Engineer: The target is a putative quinol monooxygenase from Mangrovibacterium: MINVIATFAVLKEQTDCFLELAEELVNETVKEAGCIEYELIRDQDSRSVFIMVEKWESKEHLDSHSNSDHFRRIIPQISKLVEQEITVRVCNKVF

The starting antibody Fv, with its heavy (HC) and light (LC) chains each numbered sequentially, is: VH: DVQLQESGPSLVKPSQTLSLTCSVTGDSGTSNYWSWIRKFPGNRLEYMGYVILGSIIYYNPSLKSRISITRDTSKNQYYLDLNSVTTEDTATYYCANFLLKYWGQGTLVTVSA VL: DIVLTQSPATLSVTPGNSVSLSCRASQSVDDFLHWYQQKSHESPRLLIKYASRLDSGIPSRFSGSGSGTDFTLSINSVETEDFGMYFCQQFSVDHQTFGGGTKLEIK

Modelled complex:
Amino acid sequence: MINVIATFAVLKEQTDCFLELAEELVNETVKEAGCIEYELIRDQDSRSVFIMVEKWESKEHLDSHSNSDHFRRIIPQISKLVEQEITVRVCNKVF
Amino acid sequence: DVQLQESGPSLVKPSQTLSLTCSVTGDSGTSNYWSWIRKFPGNRLEYMGYVILGSIIYYNPSLKSRISITRDTSKNQYYLDLNSVTTEDTATYYCANFLLKYWGQGTLVTVSA
Amino acid sequence: DIVLTQSPATLSVTPGNSVSLSCRASQSVDDFLHWYQQKSHESPRLLIKYASRLDSGIPSRFSGSGSGTDFTLSINSVETEDFGMYFCQQFSVDHQTFGGGTKLEIK
């Protein structure tokens, strides 16, 4: 089990464009083998901040995701819509 | 704070491979987004390519068969290789982050017989 | 390639006066345009992000405007430290490009 948190600080004017790209990313990613959870959530107070909450069966499945056609196509487009680089934290469950 | 420093030879002969290293310190543990840029004599800047998340790579089409951008995450270093150089490749070479906020100091590489 | 044409190539100004520098794109780049300053023997310094956002630590006498194809960098009350080269840069597509630069010099 691999838990991943990716945080997107989206430019306010680009939120609609970001959401279109992110929806496509989610729709393709949930079809992947080993994808247990892949959900985009939004900060309640900072409305231009979004978080992808992910859970993968193994590191190998996560690596396959990072090399997928949809990831390689969509991530560069999202990366120009953010105020700062996308942060990614790969985590282990503690409790 | 992210700090970048280019290193490598200052003189390369024509037809050889130009190899440069970008060493990254500071908050680089979360950064996987790096670019190479060069500045020719006469103040013309050229974007050479990027790497995103260590696996998504773009190369400027004018360089595509000659350029390689790679990384070594264990050393926090990023590499530029440019094959088959000519005197037209003489430039100051910079590494920078993807959004070009943080730049190295630049290194002048002269291609001369 | 998206060509960025900067004008004028050289701009002579007396300190204390205000100036505007132009960058015109050959096709729309929306607001995916940055402005940089580069002094002799220094690396480029980011001034304006996304056409109009002042980067942190940059004096408020700098400002940017425009979108699409026509962009302006303005310097209100030029100081002696502002002389040097100014570049625009588009990143609307993967093949990022820079303008040819404007040299700001003392009159």
């Amino acid at each position: 089990m691999i838990n991943v948190i990716a945080t997107f600080a989206v430019l306010k004017e680009q939120t609609d464009c970001f959401l279109e790209l992110a929806e496509e990313l989610v729709n393709e990613t949930v079809k992947e083998a080993g994808c247990i959870e892949y959900e985009l959530i939004r900060d309640q107070d900072s409305r231009s901040v979004f978080i992808m909450v992910e859970k993968w069966e193994s590191k190998e499945h996560l690596d396959s995701h990072s090399n997928s056609d949809h990831f390689r196509r969509i991530i560069p487009q999202i990366s120009k819509l953010v105020e700062q680089e996308i942060t990614v934290r790969v985590c282990n469950k503690v409790f | 704070d992210v700090q970048l420093q280019e290193s490598g030879p200052s003189l390369v002969k024509p037809s050889q491979t130009l190899s440069l290293t970008c060493s990254v310190t500071g908050d680089s543990g979360t950064s996987n987004y790096w670019s190479w840029i060069r500045k020719f004599p006469g103040n013309r800047l050229e974007y050479m390519g990027y790497v995103i998340l260590g696996s998504i790579i773009y190369y400027n089409p004018s360089l595509k068969s000659r350029i390689s951008i790679t990384r070594d995450t264990s050393k926090n270093q990023y590499y530029l290789d440019l094959n088959s150089v000519t005197t037209e490749d003489t430039a100051t070479y910079y590494c920078a982050n993807f959004l070009l906020k943080y730049w190295g100091q630049g290194t002048l590489v002269t291609v001369s017989a | 390639d998206i060509v960025l044409t900067q004008s004028p190539a050289t701009l002579s100004v007396t300190p204390g006066n205000s100036v505007s520098l132009s960058c015109r794109a050959s096709q729309s780049v929306d607001d995916f345009l940055h402005w940089y300053q580069q002094k002799s023997h220094e690396s480029p310094r980011l001034l304006i992000k996304y056409a109009s956002r002042l980067d942190s630590g940059i004096p408020s006498r700098f400002s940017g405007s425009g979108s699409g194809t026509d962009f302006t960098l303005s310097i209100n009350s030029v100081e002696t430290e502002d002389f040097g080269m100014y570049f625009c840069q588009q990143f609307s597509v993967d093949h990022q490009t820079f303008g040819g630069g404007t040299k700001l010099e003392i009159k």

Analyst: Every structure and every verdict on binding here comes from a prediction, not a measurement.

Engineer: The first swap is HC I56D, in CDR-H2, where the isoleucine lies against F71, R72, I75 and P76 in a helical part of the target. What happens?

Analyst: Predicted binding is greatly reduced, and no reliable bound arrangement emerges. The likely cause is the cost of burying a charge against a mostly nonpolar surface. The starting design remains our template, the design that new swaps are made on.

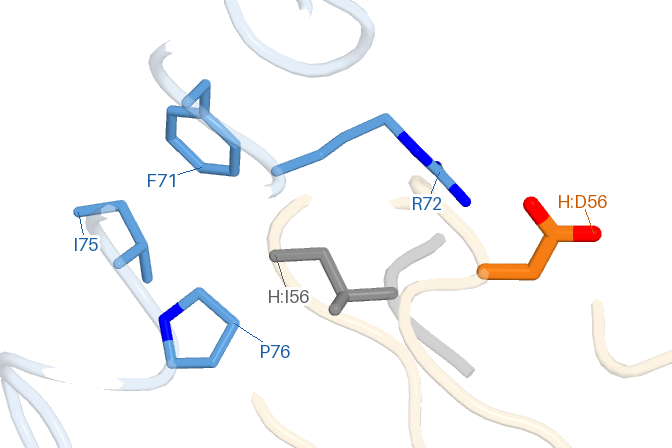
HC I56D is shown with the old side chain in gray, the new one in orange, and target F71, R72, I75 and P76 in blue. In every panel, a dashed line is a polar contact in that particular model; a bond that most other predictions lack is treated as absent in the text.

Engineer: What about HC Y33H in CDR-H1? The tyrosine rests on target loop residues E85 and I86.

Analyst: This variant ranks higher and becomes the template. Histidine stays against target E85 and hydrogen bonds to the I86 backbone. CDR-H3 also gains contacts: HC N97 meets target E85, the HC F98 backbone hydrogen bonds to that glutamate, and HC L99 reaches target Q84. The smaller ring may let both binder loops settle around this stretch.

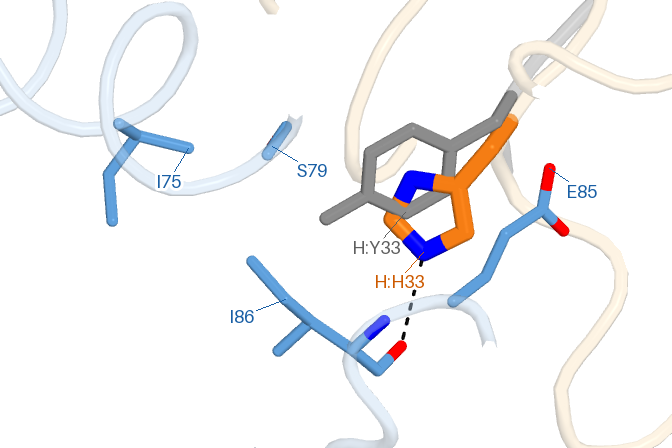
HC Y33H is shown beside target I75, S79, E85 and I86.

Engineer: LC Q96, in CDR-L3, has no consistent contact with the target. How does LC Q96D fare?

Analyst: It ranks lower than the template. The aspartate only grazes target K80, forming no salt bridge. LC Y50 stops resting against that lysine, while HC L53 gains contact with target I86. Perhaps the new charge sheds some water without finding a close partner to compensate.

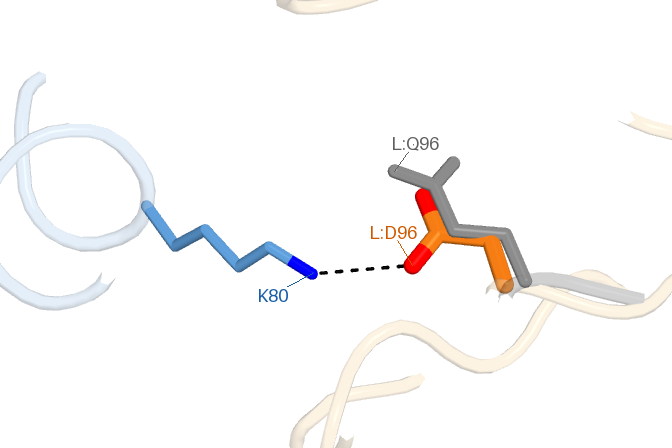
LC Q96D is shown near target K80.

Engineer: In CDR-H3, HC F98 leans on target S79, and its backbone hydrogen bonds to target E85. What does HC F98L do?

Analyst: Predicted binding is essentially unchanged, and the template keeps phenylalanine. Leucine preserves the backbone bond but loses the contact with target S79, and LC Y50 no longer lies against target K80. This suggests that the aromatic ring is dispensable here.

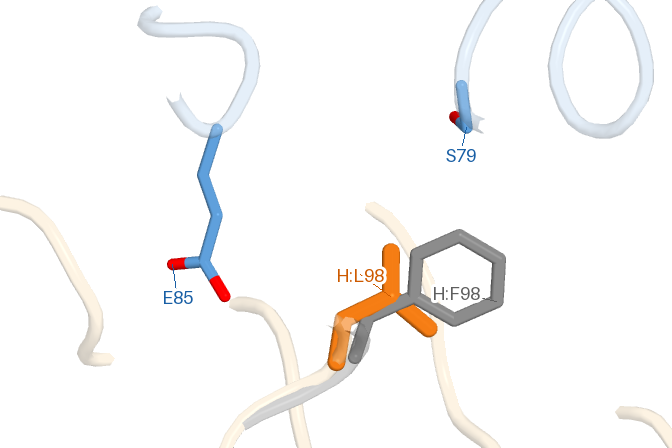
HC F98L is shown with target S79 and E85.

Engineer: And HC H33V? The histidine touches target E85 and hydrogen bonds to the I86 backbone.

Analyst: That swap reduces predicted binding. Valine still touches target E85, but its side chain cannot hydrogen bond. HC L53 loses target I75 and LC Y50 loses target K80, although HC S55 gains a bond to the target's S66 backbone. A short, branched, nonpolar residue probably fits this site less well than a flat, polar ring.

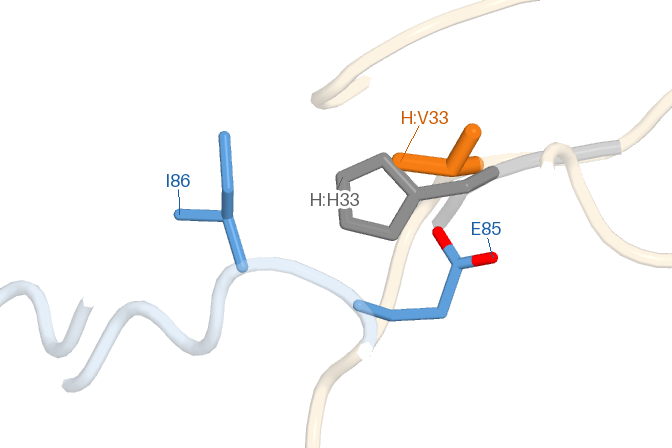
HC H33V is shown next to target E85 and I86.

Engineer: HC I52 in CDR-H2 sits against target P76. Where does HC I52V rank?

Analyst: Lower than the template. Valine merely brushes target I75 and S79. HC H33 also loses its bond to target I86, and HC N97 loses its hold on target E85. Since valine is only a carbon shorter, I infer that a close fit on the helix helps position the neighboring loops.

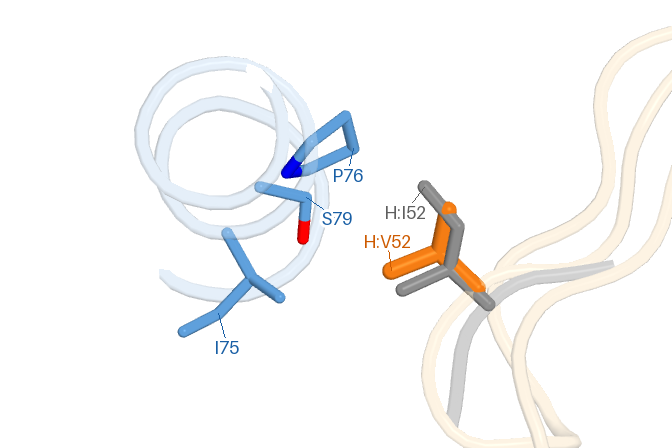
HC I52V is shown among target I75, P76 and S79.

Engineer: Suppose that same isoleucine against target P76 becomes threonine, HC I52T.

Analyst: Predicted binding is sharply reduced, and the complex cannot be modelled with confidence. Threonine resembles valine in shape but has a hydroxyl in place of a methyl. Taken together, the swaps suggest that this position needs both bulk and nonpolar character.

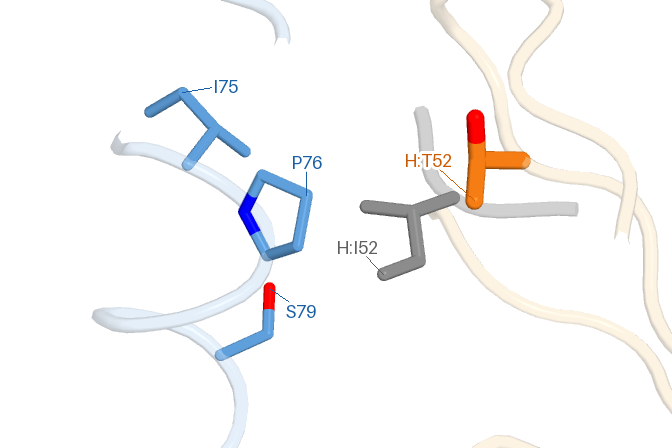
HC I52T is shown with target I75, P76 and S79.

Engineer: HC I57, also in CDR-H2, only skims target R72. What comes of HC I57S?

Analyst: The variant ranks lower. Serine skims the same arginine. Elsewhere, HC H33 gains packing with target I86 and HC I52 with target I75, while HC N97 loses it with target E85 and LC Y50 with target K80. These mixed changes do not clearly explain the result.

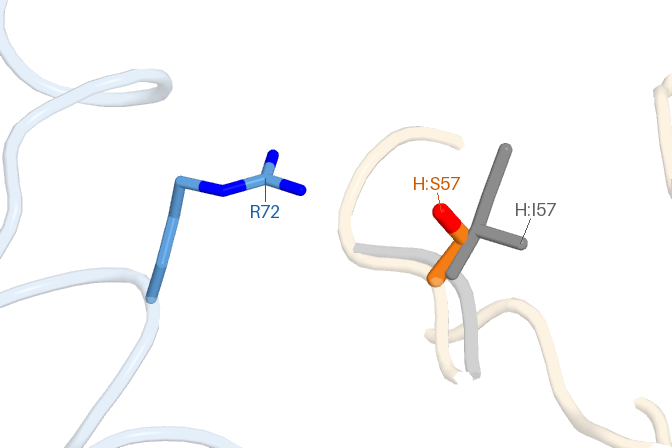
HC I57S is shown beside target R72.

Engineer: How about HC Y50R? That CDR-H2 tyrosine makes only glancing contact with target P76.

Analyst: It ranks far lower, with no dependable pose from which to read contacts. This position usually lies near where an antibody's heavy and light domains meet, so a flexible, charged side chain may disturb the support beneath the binding loops.

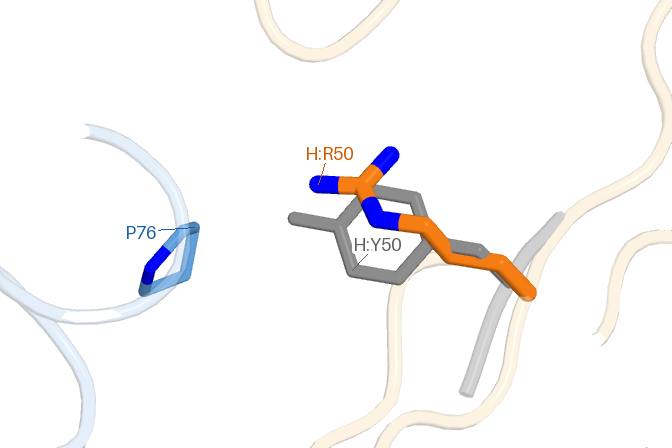
HC Y50R is shown laid onto the template's pose, near target P76.

Engineer: HC W34 in CDR-H1 makes no lasting contact with the target. What is the effect of HC W34V?

Analyst: Predicted binding is improved, so this swap joins HC Y33H in the template. Valine makes no lasting contact either, but HC D27 gains a salt bridge to target R89, while HC L53 loses target I75. The effect appears indirect: removing a bulky side chain may let CDR-H1 sit differently along the target's strand.

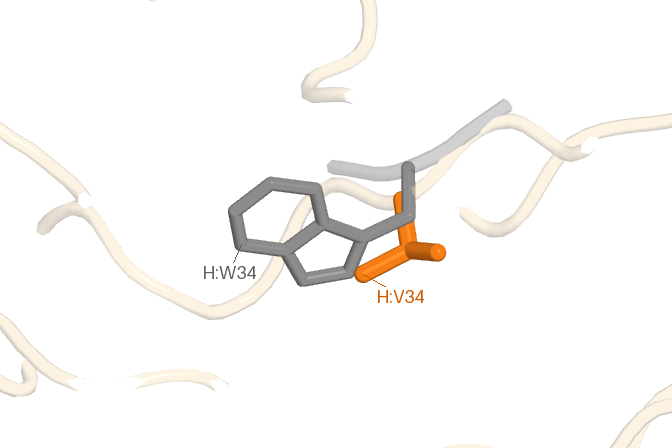
HC W34V is shown with no target residue close enough to draw.

Engineer: HC N97 in CDR-H3 lies against target E85 and hydrogen bonds to it. What does HC N97D give?

Analyst: Reduced predicted binding. Aspartate still lies against target E85, but now puts one negative charge beside another, and HC T30 loses contact with target T87. The shape is nearly the same, so repulsion is the likeliest explanation.

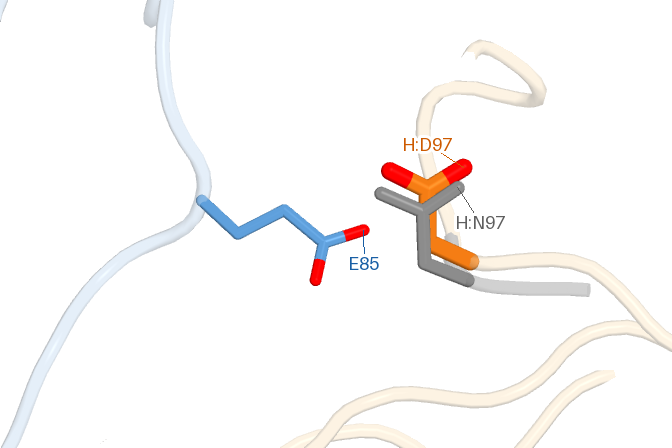
HC N97D is shown with target E85.

Engineer: Consider HC I56S, at the isoleucine that covers target F71, R72, I75 and P76.

Analyst: This variant ranks far lower. Of those partners, serine keeps only P76. HC S55 picks up target S66, and the HC H33 backbone bonds to target E85. However, HC H33 loses its bond to target I86, and both the HC N97 packing and the HC F98 bond at target E85 disappear. Serine is uncharged, so lost nonpolar bulk is probably the problem it shares with aspartate here.

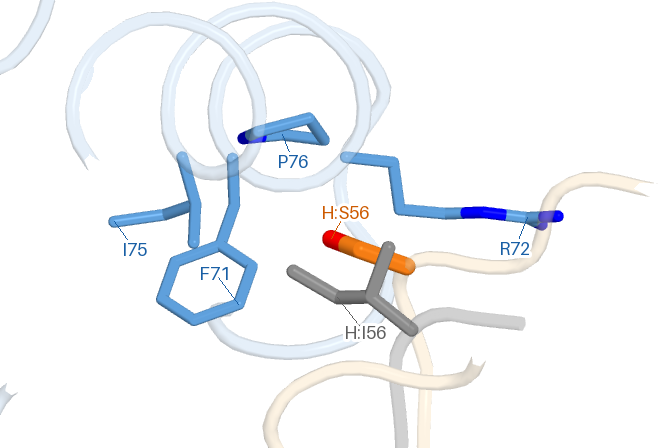
HC I56S is shown facing target F71, R72, I75 and P76.

Engineer: In CDR-L3, LC F91 rests against target K80. How does LC F91W compare?

Analyst: Predicted binding is reduced. Tryptophan keeps that contact, but LC F32 loses its own with the lysine, even as HC L53 regains target I75. The larger ring system may crowd the aromatic residues around target K80.

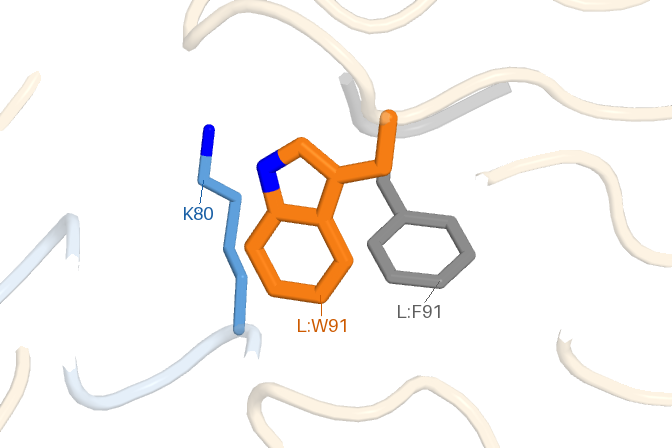
LC F91W is shown against target K80.

Engineer: What about HC N97G, replacing the asparagine that touches and hydrogen bonds to target E85?

Analyst: Predicted binding is about unchanged, and asparagine stays in the template. Glycine hardly reaches target E85. The HC H33 backbone bonds to that glutamate, and HC S55 bonds to the target's S66 backbone. Gone are the HC D27 salt bridge to target R89, the HC T30 contact with target T87 and the HC H33 bond to target I86. Those interactions seem replaceable, which supports charge as the trouble with aspartate and cautions against crediting the salt bridge alone for the gain from HC W34V.

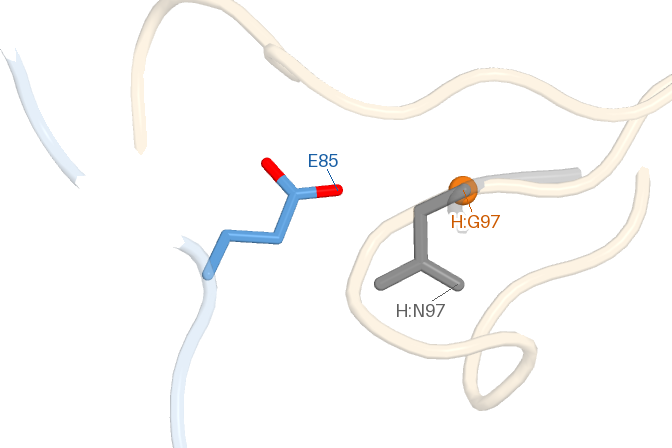
HC N97G is shown near target E85.

Engineer: LC D94 in CDR-L3 just brushes target P76. What happens with LC D94W?

Analyst: It ranks lower. Tryptophan settles onto target P76, HC L53 gains target I75 and I86, and HC S55 bonds to the target's S66 backbone, while HC T30 loses target T87. The contacts do not account for the drop, a reminder that more contact need not improve predicted binding.

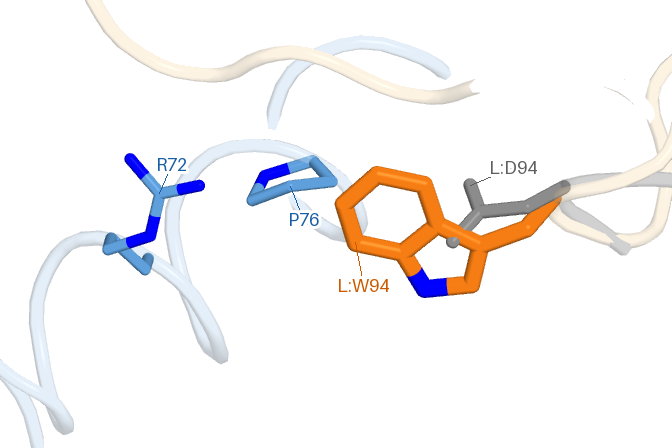
LC D94W is shown with target R72 and P76.

Engineer: And LC F91Y, at the phenylalanine lying against target K80?

Analyst: That swap improves predicted binding and is carried into the template. Tyrosine keeps the lysine contact. LC Y50 gives up hydrogen bonds to the target backbone at K80 and V82, instead resting on target E13 and bonding to target Q14. A single ring plausibly preserves the fit that tryptophan disturbs, while the hydroxyl may shift the nearby light-chain residues.

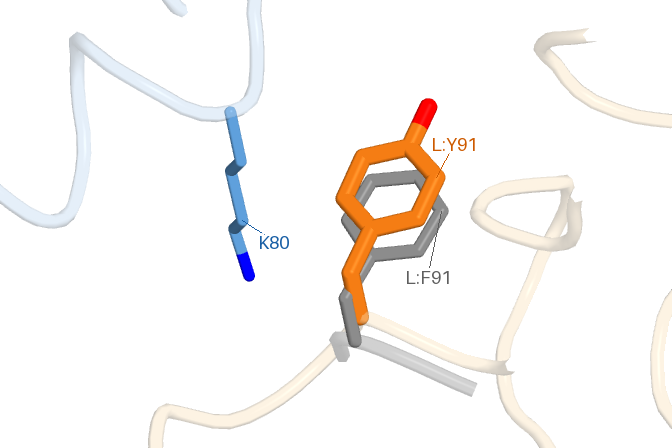
LC F91Y is shown beside target K80.

Engineer: What does HC H33Y do on this template? It restores the starting tyrosine where histidine touches target E85 and bonds to the I86 backbone.

Analyst: The variant ranks far lower. Tyrosine touches both target residues and makes the backbone bond too, so that bond alone cannot explain the preference for histidine. HC T30 loses target T87, and the HC L99 backbone loses its bond to target E85. Since valine also ranks lower, histidine's intermediate size may be what lets the surrounding loops fit.

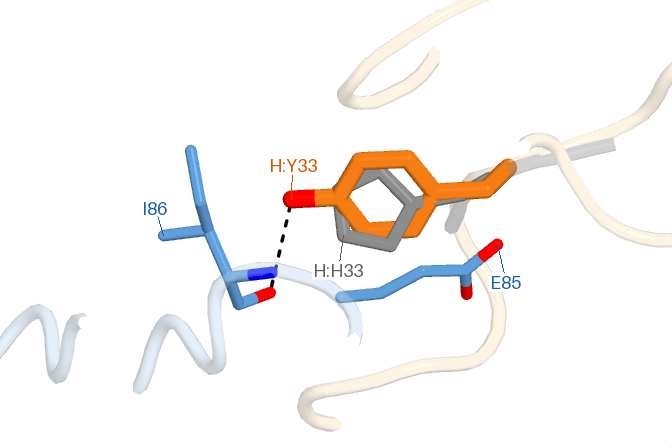
HC H33Y is shown alongside target E85 and I86.

Engineer: Which design ranks highest overall?

Analyst: The one carrying HC Y33H, HC W34V and LC F91Y. It ranks far higher than the start, and its interface is predicted with confidence. Its sequence is: VH: DVQLQESGPSLVKPSQTLSLTCSVTGDSGTSNHVSWIRKFPGNRLEYMGYVILGSIIYYNPSLKSRISITRDTSKNQYYLDLNSVTTEDTATYYCANFLLKYWGQGTLVTVSA VL: DIVLTQSPATLSVTPGNSVSLSCRASQSVDDFLHWYQQKSHESPRLLIKYASRLDSGIPSRFSGSGSGTDFTLSINSVETEDFGMYFCQQYSVDHQTFGGGTKLEIK

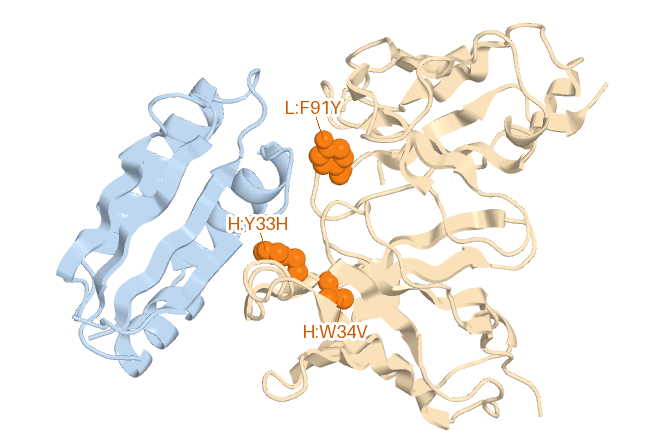
The whole final complex is shown with the target in pale blue, the binder in pale orange, and the side chains that differ from the start as orange spheres.

Engineer: So what does this target want from a binder?

Analyst: The predictions favor nonpolar bulk against the target's helical patch at F71, I75 and P76, supplied by HC I52, L53 and I56. Isoleucine ranks above every smaller or more polar replacement tried at HC 52 and 56.

Along the target's loop and strand from Q84 to R89, they favor a close fit with backbone hydrogen bonds. HC F98 and L99 use their backbones to engage target E85, and HC G29 pairs with the backbone of target V88. The compact, polar histidine is preferred at HC 33, and valine at HC 34 seems to help indirectly. Glycine at HC 97 and leucine at HC 98 are each tolerated.

Around target K80, they favor a single aromatic ring at LC 91, preferably tyrosine, alongside LC F32. Nearby, LC Y50 meets target L11, E13 and Q14, and the positive LC R53 pairs with target E13 and E83.

They disfavor aspartate at HC 97, beside target E85, or at LC 96, and tryptophan at LC 91 or 94. They also favor keeping HC Y50 and I57 over the polar replacements tried, even though both residues scarcely reach the target.